Reshaping a minibinder against an AbiEii/AbiGii family toxin

A tryptophan on a helix marks this site on the target, a nucleotidyl transferase of the AbiEii/AbiGii toxin family. The site also takes in a strand edge and loops bearing both hydrophobic and charged side chains.

Target sequence: MEKLSEFIWHMKLERNQIQVLGGSAMVLRGLRLETADIDLYVPTEVCRQMVMTRVYCKMAVKDKPHVMWVVGGVIDARDTKHECDRVINGYPVQSLKSILELKLPLNREKDEKDIQVLREAIARE

Starting binder, 67 residues: NEEEEKKVVEDVRKEFDEIIKRYGARVENNVVKVEGENPELKKALREAGEDFFKRLEKIIEEEKAKQ

Predicted structure:
Amino acid sequence: MEKLSEFIWHMKLERNQIQVLGGSAMVLRGLRLETADIDLYVPTEVCRQMVMTRVYCKMAVKDKPHVMWVVGGVIDARDTKHECDRVINGYPVQSLKSILELKLPLNREKDEKDIQVLREAIARE
Amino acid sequence: NEEEEKKVVEDVRKEFDEIIKRYGARVENNVVKVEGENPELKKALREAGEDFFKRLEKIIEEEKAKQ
Repeated sequence: MEKLSEFIWHMKLERNQIQVLGGSAMVLRGLRLETADIDLYVPTEVCRQMVMTRVYCKMAVKDKPHVMWVVGGVIDARDTKHECDRVINGYPVQSLKSILELKLPLNREKDEKDIQVLREAIARE
Repeated sequence: NEEEEKKVVEDVRKEFDEIIKRYGARVENNVVKVEGENPELKKALREAGEDFFKRLEKIIEEEKAKQ
């Protein structure tokens, strides 16, 4: 999460201009200890700035739907908003149900623990 | 220091360009085109990105010390 504040600093953003998603949202919510990538929503203009004026890459993977995303090696940004239901440390944070909806179709073994944690947390709401 | 931040950005940008070229990715209109999975490319880009944030952290700490 330290890298998130550094990202905000050098991009000259306000915290409420982005959304914290996925595993990063789970860390902020206290459901995970750490995350390898920092998954964000940023406005389309910010994505463009990241690609055009900073050290970030926009990647297109052949044979997949071309969801354009910016990879700085650590930041995984996209310009599609998701449902947020909390503000933590000034950041809009993705809802538990929305995180679960993103992970379920992926059907990845590495997500099984996160899915269990999310279902238990949703049951407690 | 803006000059230090500019130098870091230029260095890392060159490093990203070299990594992209080394692993055979194409760049069209500032978009990196990748055929299939390329874990070595992903690993190299992540290492460069982590170095970038380490260097930014140092600059931020130096700016705080001057205030």

All structures here are computed, and each outcome is inferred from a model's assessment of the interface, with nothing measured. Every mutant is built on the working design, the best so far, and compared with it. Residues belong to the binder unless marked as the target's.

1. The first mutant combines E5Y and G49Q. E5, in the first helix, rests against target W9, while G49, in the second, only grazes target G72 and V74. At a first look, the pair is predicted to help binding, and both replacements enter the working design. Y5 packs against target W9 and H10 and hydrogen-bonds to the histidine. Q49 meets target Y56 and V74 and hydrogen-bonds to the backbone of target V55 and I75. Either larger side chain may be filling unused space, outweighing a backbone bond lost between V34 and target K62.

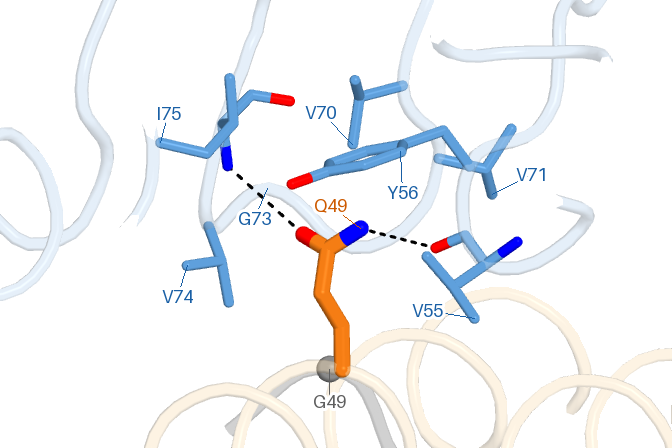
G49Q beside target V55, Y56, V74 and I75, with the old side chain gray, the new one orange and target residues blue. Only one of the repeated predictions is pictured each time, with dashes for its possible hydrogen bonds; the text counts only contacts that most of the models share.

2. Next come R46D and E57D, in the second helix. R46 forms a salt bridge with target D37 and hydrogen-bonds to the backbone of target A36 and G73; E57 lies near target E2 and E6. Here is what the pair does: it sharply lowers predicted affinity, and is dropped. The model cannot place the binder reliably. A plausible cause is that D46 loses arginine's reach and sets an acid against an acid.

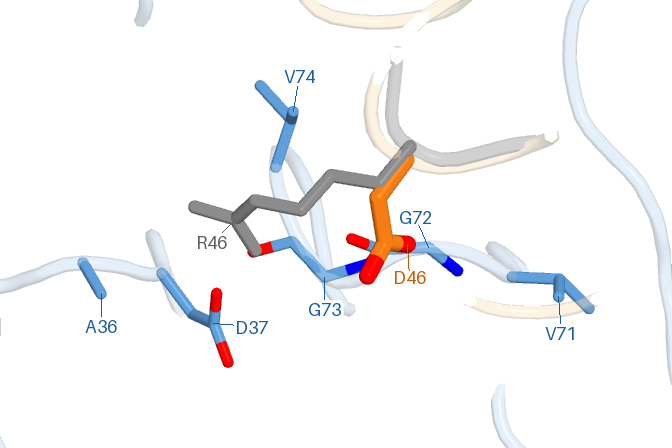
R46D laid onto the earlier design's pose, near target A36, D37 and G73.

3. I20S replaces a first-helix residue with no steady target contact. V32Q replaces a strand residue that touches target C57 and pairs with the backbone of target K58. Under these replacements, the interface is expected to become neither stronger nor weaker, so the working design stays. Q32 loses its hold, while L45 settles against target C57, perhaps compensating.

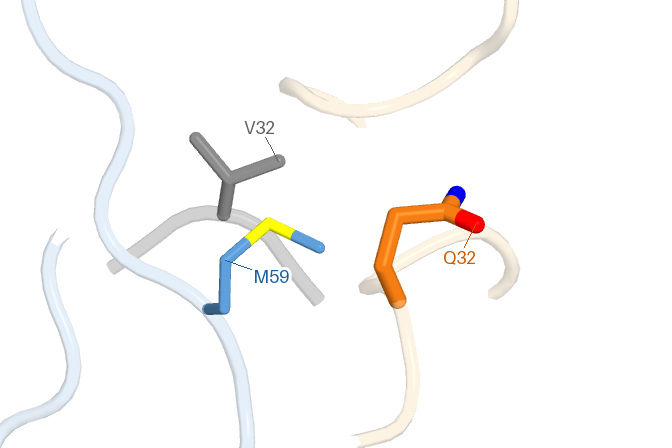
V32Q near target M59, with the old binder laid onto the new pose.

4. K33L, in the strand, and N38S, in the following loop, alter residues that do not consistently touch the target. In the model, they seem to help binding, and both are kept. L33 lies against target K58, I20 gains contact with target C57, and S38 makes no steady contact. Leucine may suit the hydrocarbon stem of the target lysine better than another positive charge does, though its effect is not isolated.

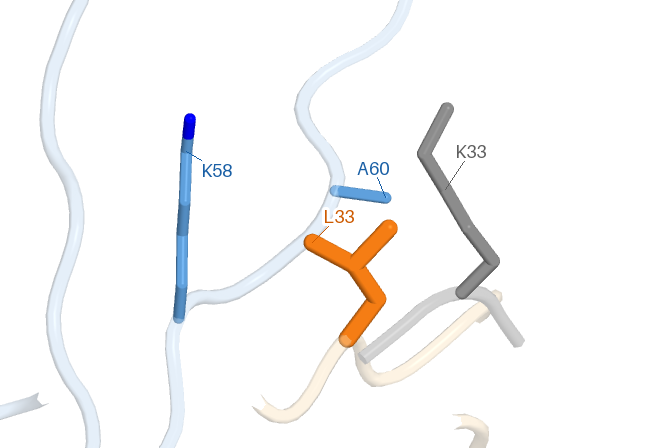
K33L beside target K58 and A60.

5. V9I enlarges a first-helix residue that brushes target T53 and V55, and E57S removes the acid near target E2 and E6. Together they leave predicted affinity about unchanged, and neither is kept. I9 packs against target V55, and S57 hydrogen-bonds to both glutamates. These contacts look attractive, so they do not explain the flat result.

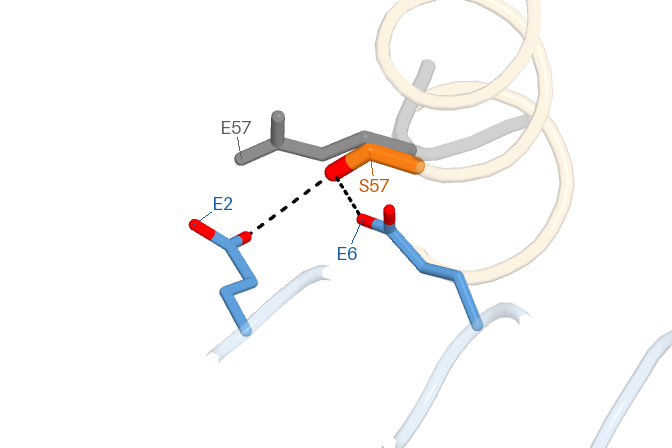
E57S beside target E2 and E6.

6. F53E and E63W both fall in the second helix. F53 nestles among target K3, E6, F7, V74 and I75, whereas E63 hardly reaches target W9. With this pair, the modelled interface becomes far weaker, and the mutant is discarded. No dependable binding pose emerges. Putting a charge into a largely hydrophobic pocket, beside a target glutamate, is the likelier cause.

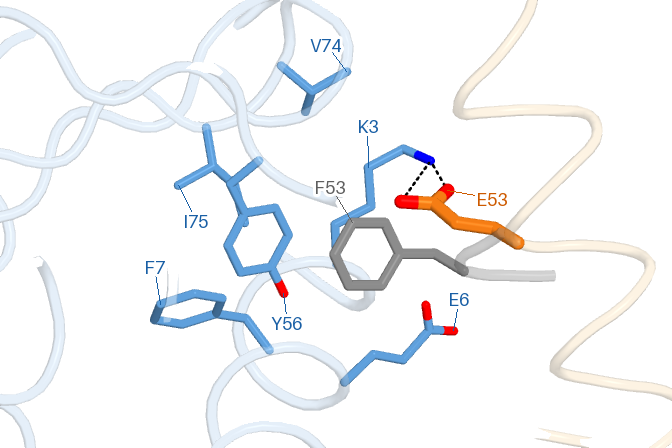
F53E among target K3, E6, F7, V74 and I75.

7. R46L removes the arginine bonded to the backbone of target G73, and I60L reshapes a second-helix contact with target E6 and W9. The prediction is that they hurt binding badly, so both are dropped. The binder's position becomes uncertain. Like aspartate, leucine cannot donate arginine's side-chain hydrogen bonds, which may explain both losses involving position 46, although I60L could contribute.

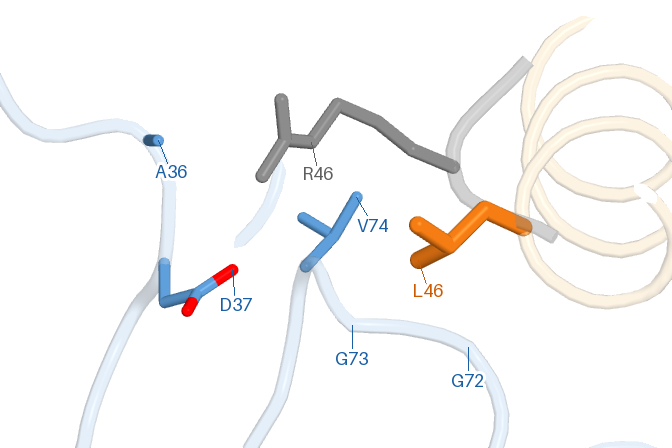
R46L near target A36, D37 and G73.

8. F52W enlarges a second-helix ring lying on target H10 and V55, while E57R reverses the charge near target E2 and E6. The effect is a large fall in computed affinity, and the working design stands. R57 forms salt bridges with both glutamates, but W52 loses target V55 while retaining H10. Tryptophan may be too bulky here; new salt bridges evidently do not guarantee a gain.

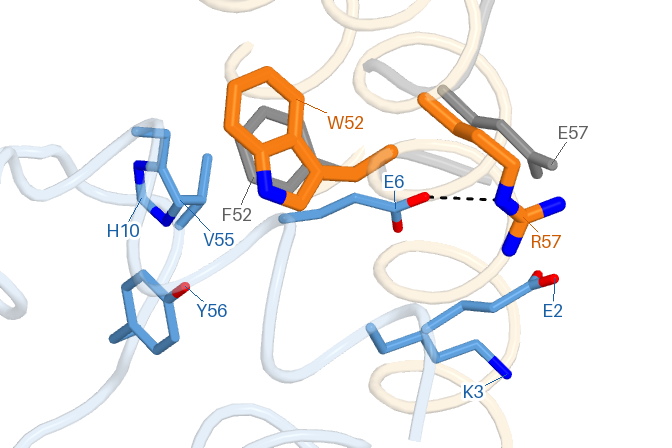
E57R and F52W with target E2, E6, H10 and V55.

9. V12A trims a first-helix contact with target V55. V34L lengthens a strand residue that touches target C57 and M59 and pairs with the backbone of target K58 and A60. Under these replacements, the interface is predicted to become stronger, and both are carried forward. L34 preserves those contacts, and A12 just skims the valine. F16 now meets target R54 and L33 meets target A60, suggesting that the binder seats itself a little differently.

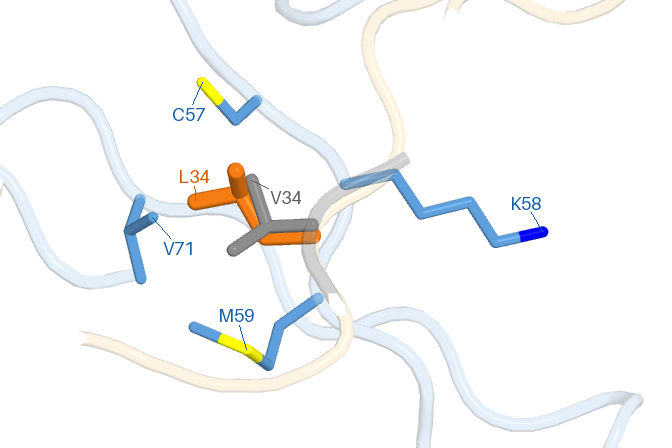
V34L beside target C57, K58, M59 and V71.

10. D17I removes a first-helix salt bridge to target R54, and F52V shrinks the ring resting on target H10. On the model's reading, this hurts binding severely, and neither is kept. No trustworthy pose remains. The missing bridge may matter, and the losses with both tryptophan and valine hint that position 52 prefers phenylalanine's size.

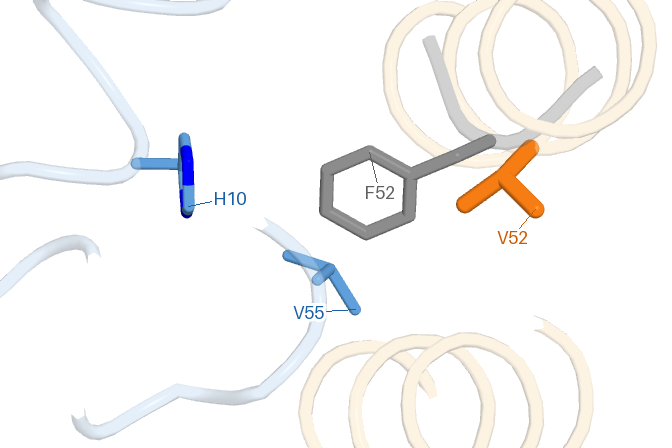
F52V laid onto the earlier design's pose, near target H10 and V55.

11. R13Q changes a first-helix arginine lying against target R54, and E57D shortens the acid near target E2 and E6. Here is what they do: they raise predicted affinity, and join the working design. Q13 hydrogen-bonds to the backbone of target T53, while D57 stays near target E6 but clears E2. Both may ease repulsion between like charges. The result also points to R46D as the main liability in mutant 2.

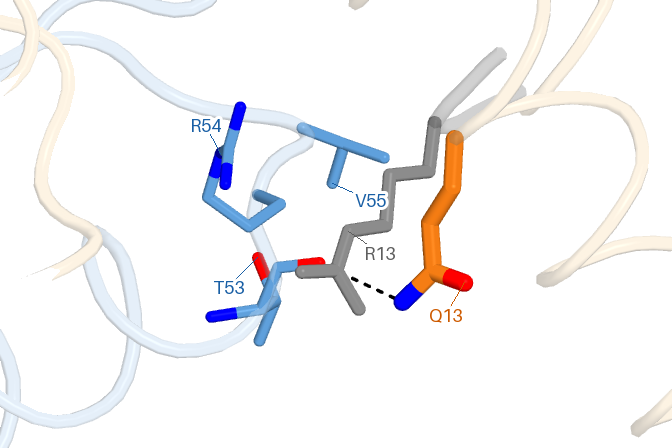
R13Q beside target T53, R54 and V55.

12. Q13K replaces the glutamine bonded to target T53, and L33Y replaces the leucine on target K58 and A60. With these, the interface is expected to become much weaker, so both are rejected. K13 trades the hydrogen bond for contact with target R54, and Y33 retains only target K58. Restoring a positive charge beside that arginine is a plausible cost, though tyrosine may also fit poorly.

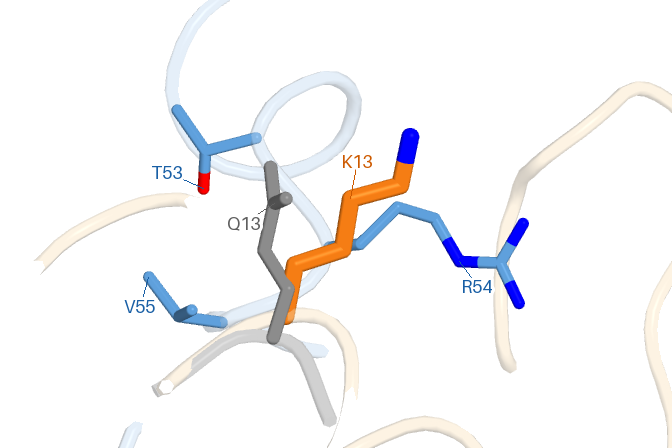
Q13K beside target T53, R54 and V55.

13. E35M and L45F alter marginal contacts: loop residue E35 grazes target A60, and second-helix L45 grazes target C57, G72 and G73. The pair seems to hurt modelled binding greatly and is set aside. M35 packs against target A60 and F45 against target C57, but L34 loses its backbone bond to target A60. The added bulk may be prying the paired strands apart.

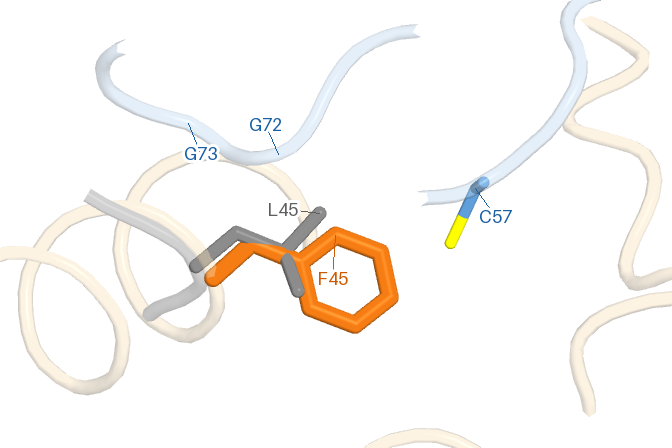
L45F near target C57, G72 and G73.

14. F16I replaces a first-helix ring spanning target R54, V55, Y56 and C57, and V31E replaces a loop residue on target V51. This keeps computed affinity roughly level, and the working design is unchanged. I16 makes only glancing contact, and N30 loses a hydrogen bond to target R54, but E31 gains a salt bridge with target K58. Gains and losses may cancel.

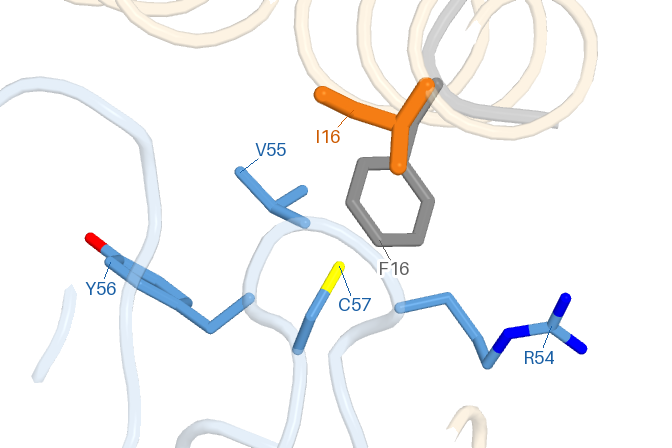
F16I beside target R54, V55, Y56 and C57.

15. L33D puts an acid where leucine touches target K58 and A60, and E35T changes the loop residue skimming target A60. Under this pair, the predicted interface becomes far weaker, and neither is retained. The model finds no convincing arrangement. Despite the nearby target lysine, position 33 may need hydrophobic packing more than an opposite charge, and aspartate is also a poor strand former.

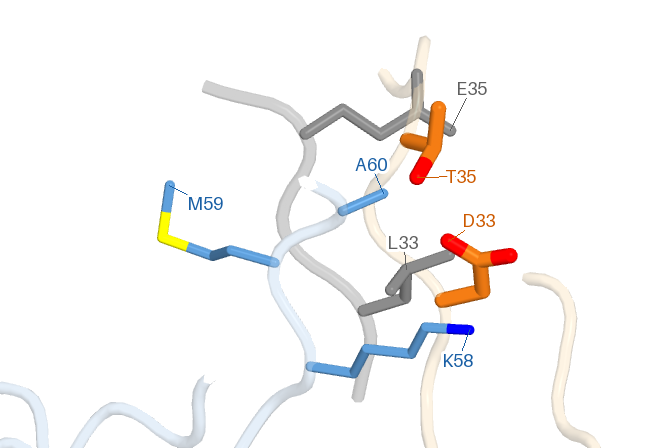
L33D and E35T near target K58, M59 and A60.

16. L34S replaces the strand leucine on target C57 and M59, and L56K replaces a second-helix leucine on target E6 and H10. They appear to do heavy damage to predicted binding, and both are discarded. The binder has no well-defined placement. Each replacement removes a hydrophobic side chain from the interface, so either could be responsible.

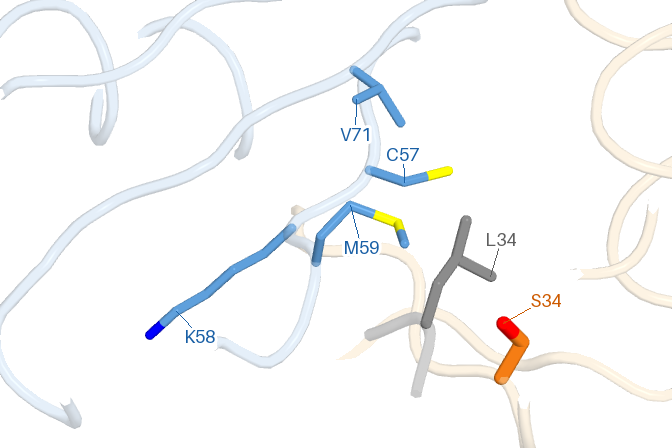
L34S laid onto the earlier design's pose, near target C57, M59 and V71.

17. F16I returns, now with A25L. F16 covers target R54 through C57, while loop residue A25 has no steady target contact. The effect is a large rise in predicted affinity, and both are adopted. I16 and A12 pack against target V55, Q13 meets target R54, and Y5 regains its hydrogen bond to target H10. The contrast with mutant 14 suggests that F16I's partner matters, yet L25 has no steady target contact to explain why. It may stabilize the binder's own fold.

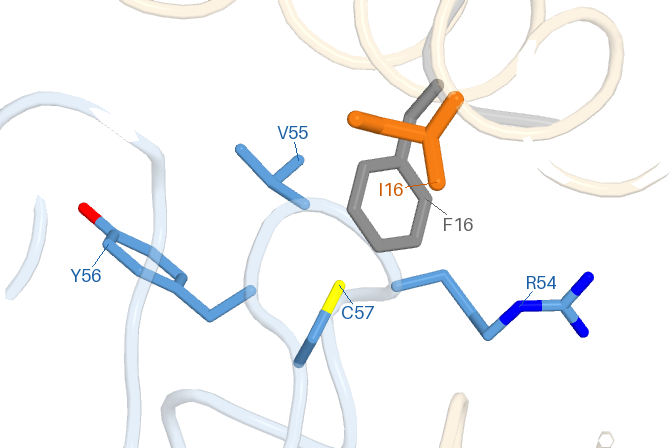
F16I with target R54, V55, Y56 and C57.

18. F53Y adds a hydroxyl to the ring among target K3, E6, F7, V74 and I75, and L56I reshapes the leucine on target E6 and H10. With these, the modelled interface becomes neither clearly stronger nor weaker, and the working design stays. Y53 hydrogen-bonds to target Y56 but loses target V74, while I56 exchanges target H10 for W9. These conservative replacements seem to trade comparable contacts.

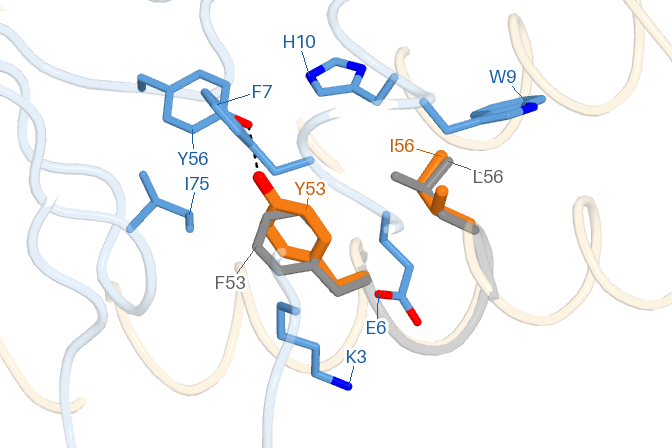
F53Y and L56I among target E6, F7, W9, H10, Y56 and I75.

The best design is mutant 17, which carries E5Y, V12A, R13Q, F16I, A25L, K33L, V34L, N38S, G49Q and E57D and is predicted to bind far better than the start.

Final sequence: NEEEYKKVVEDAQKEIDEIIKRYGLRVENNVVLLEGESPELKKALREAQEDFFKRLDKIIEEEKAKQ

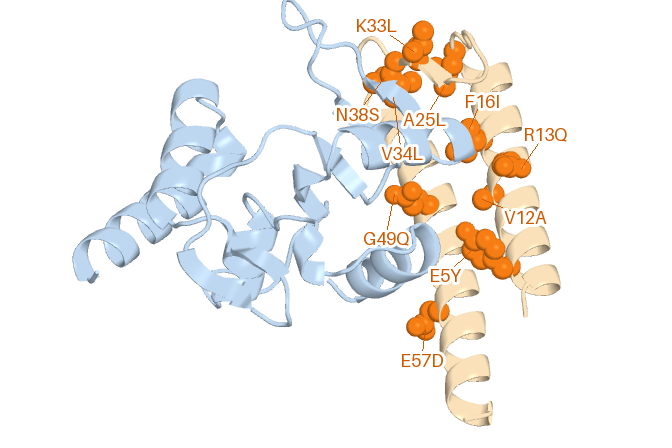
The whole final complex, with the target pale blue, the binder pale orange and side chains that differ from the start as orange spheres.

Because the replacements come in pairs, preferences at single positions remain inferences. On the second helix, the predictions favor an aromatic ring at 53 beside target F7 and I75, phenylalanine at 52, and aliphatic residues at 56 and 60 along the target helix. They also favor arginine at 46, reaching target D37 and nearby backbone, and glutamine at 49 for further bonds to the target backbone. The binder's strand does best paired with target K58 and A60, with leucines at 33 and 34.

On the first helix, the favored set is tyrosine at 5 against target W9 and H10, alanine at 12 and isoleucine at 16 on target V55, and neutral glutamine at 13 with aspartate at 17 around target R54. Leucine at 25 accompanies them in the following loop. The predictions argue against charged or small polar residues at 33, 34, 53 and 56, losing the arginine at 46, resizing 52, adding rings at 33 or 45, and placing a positive charge at 13.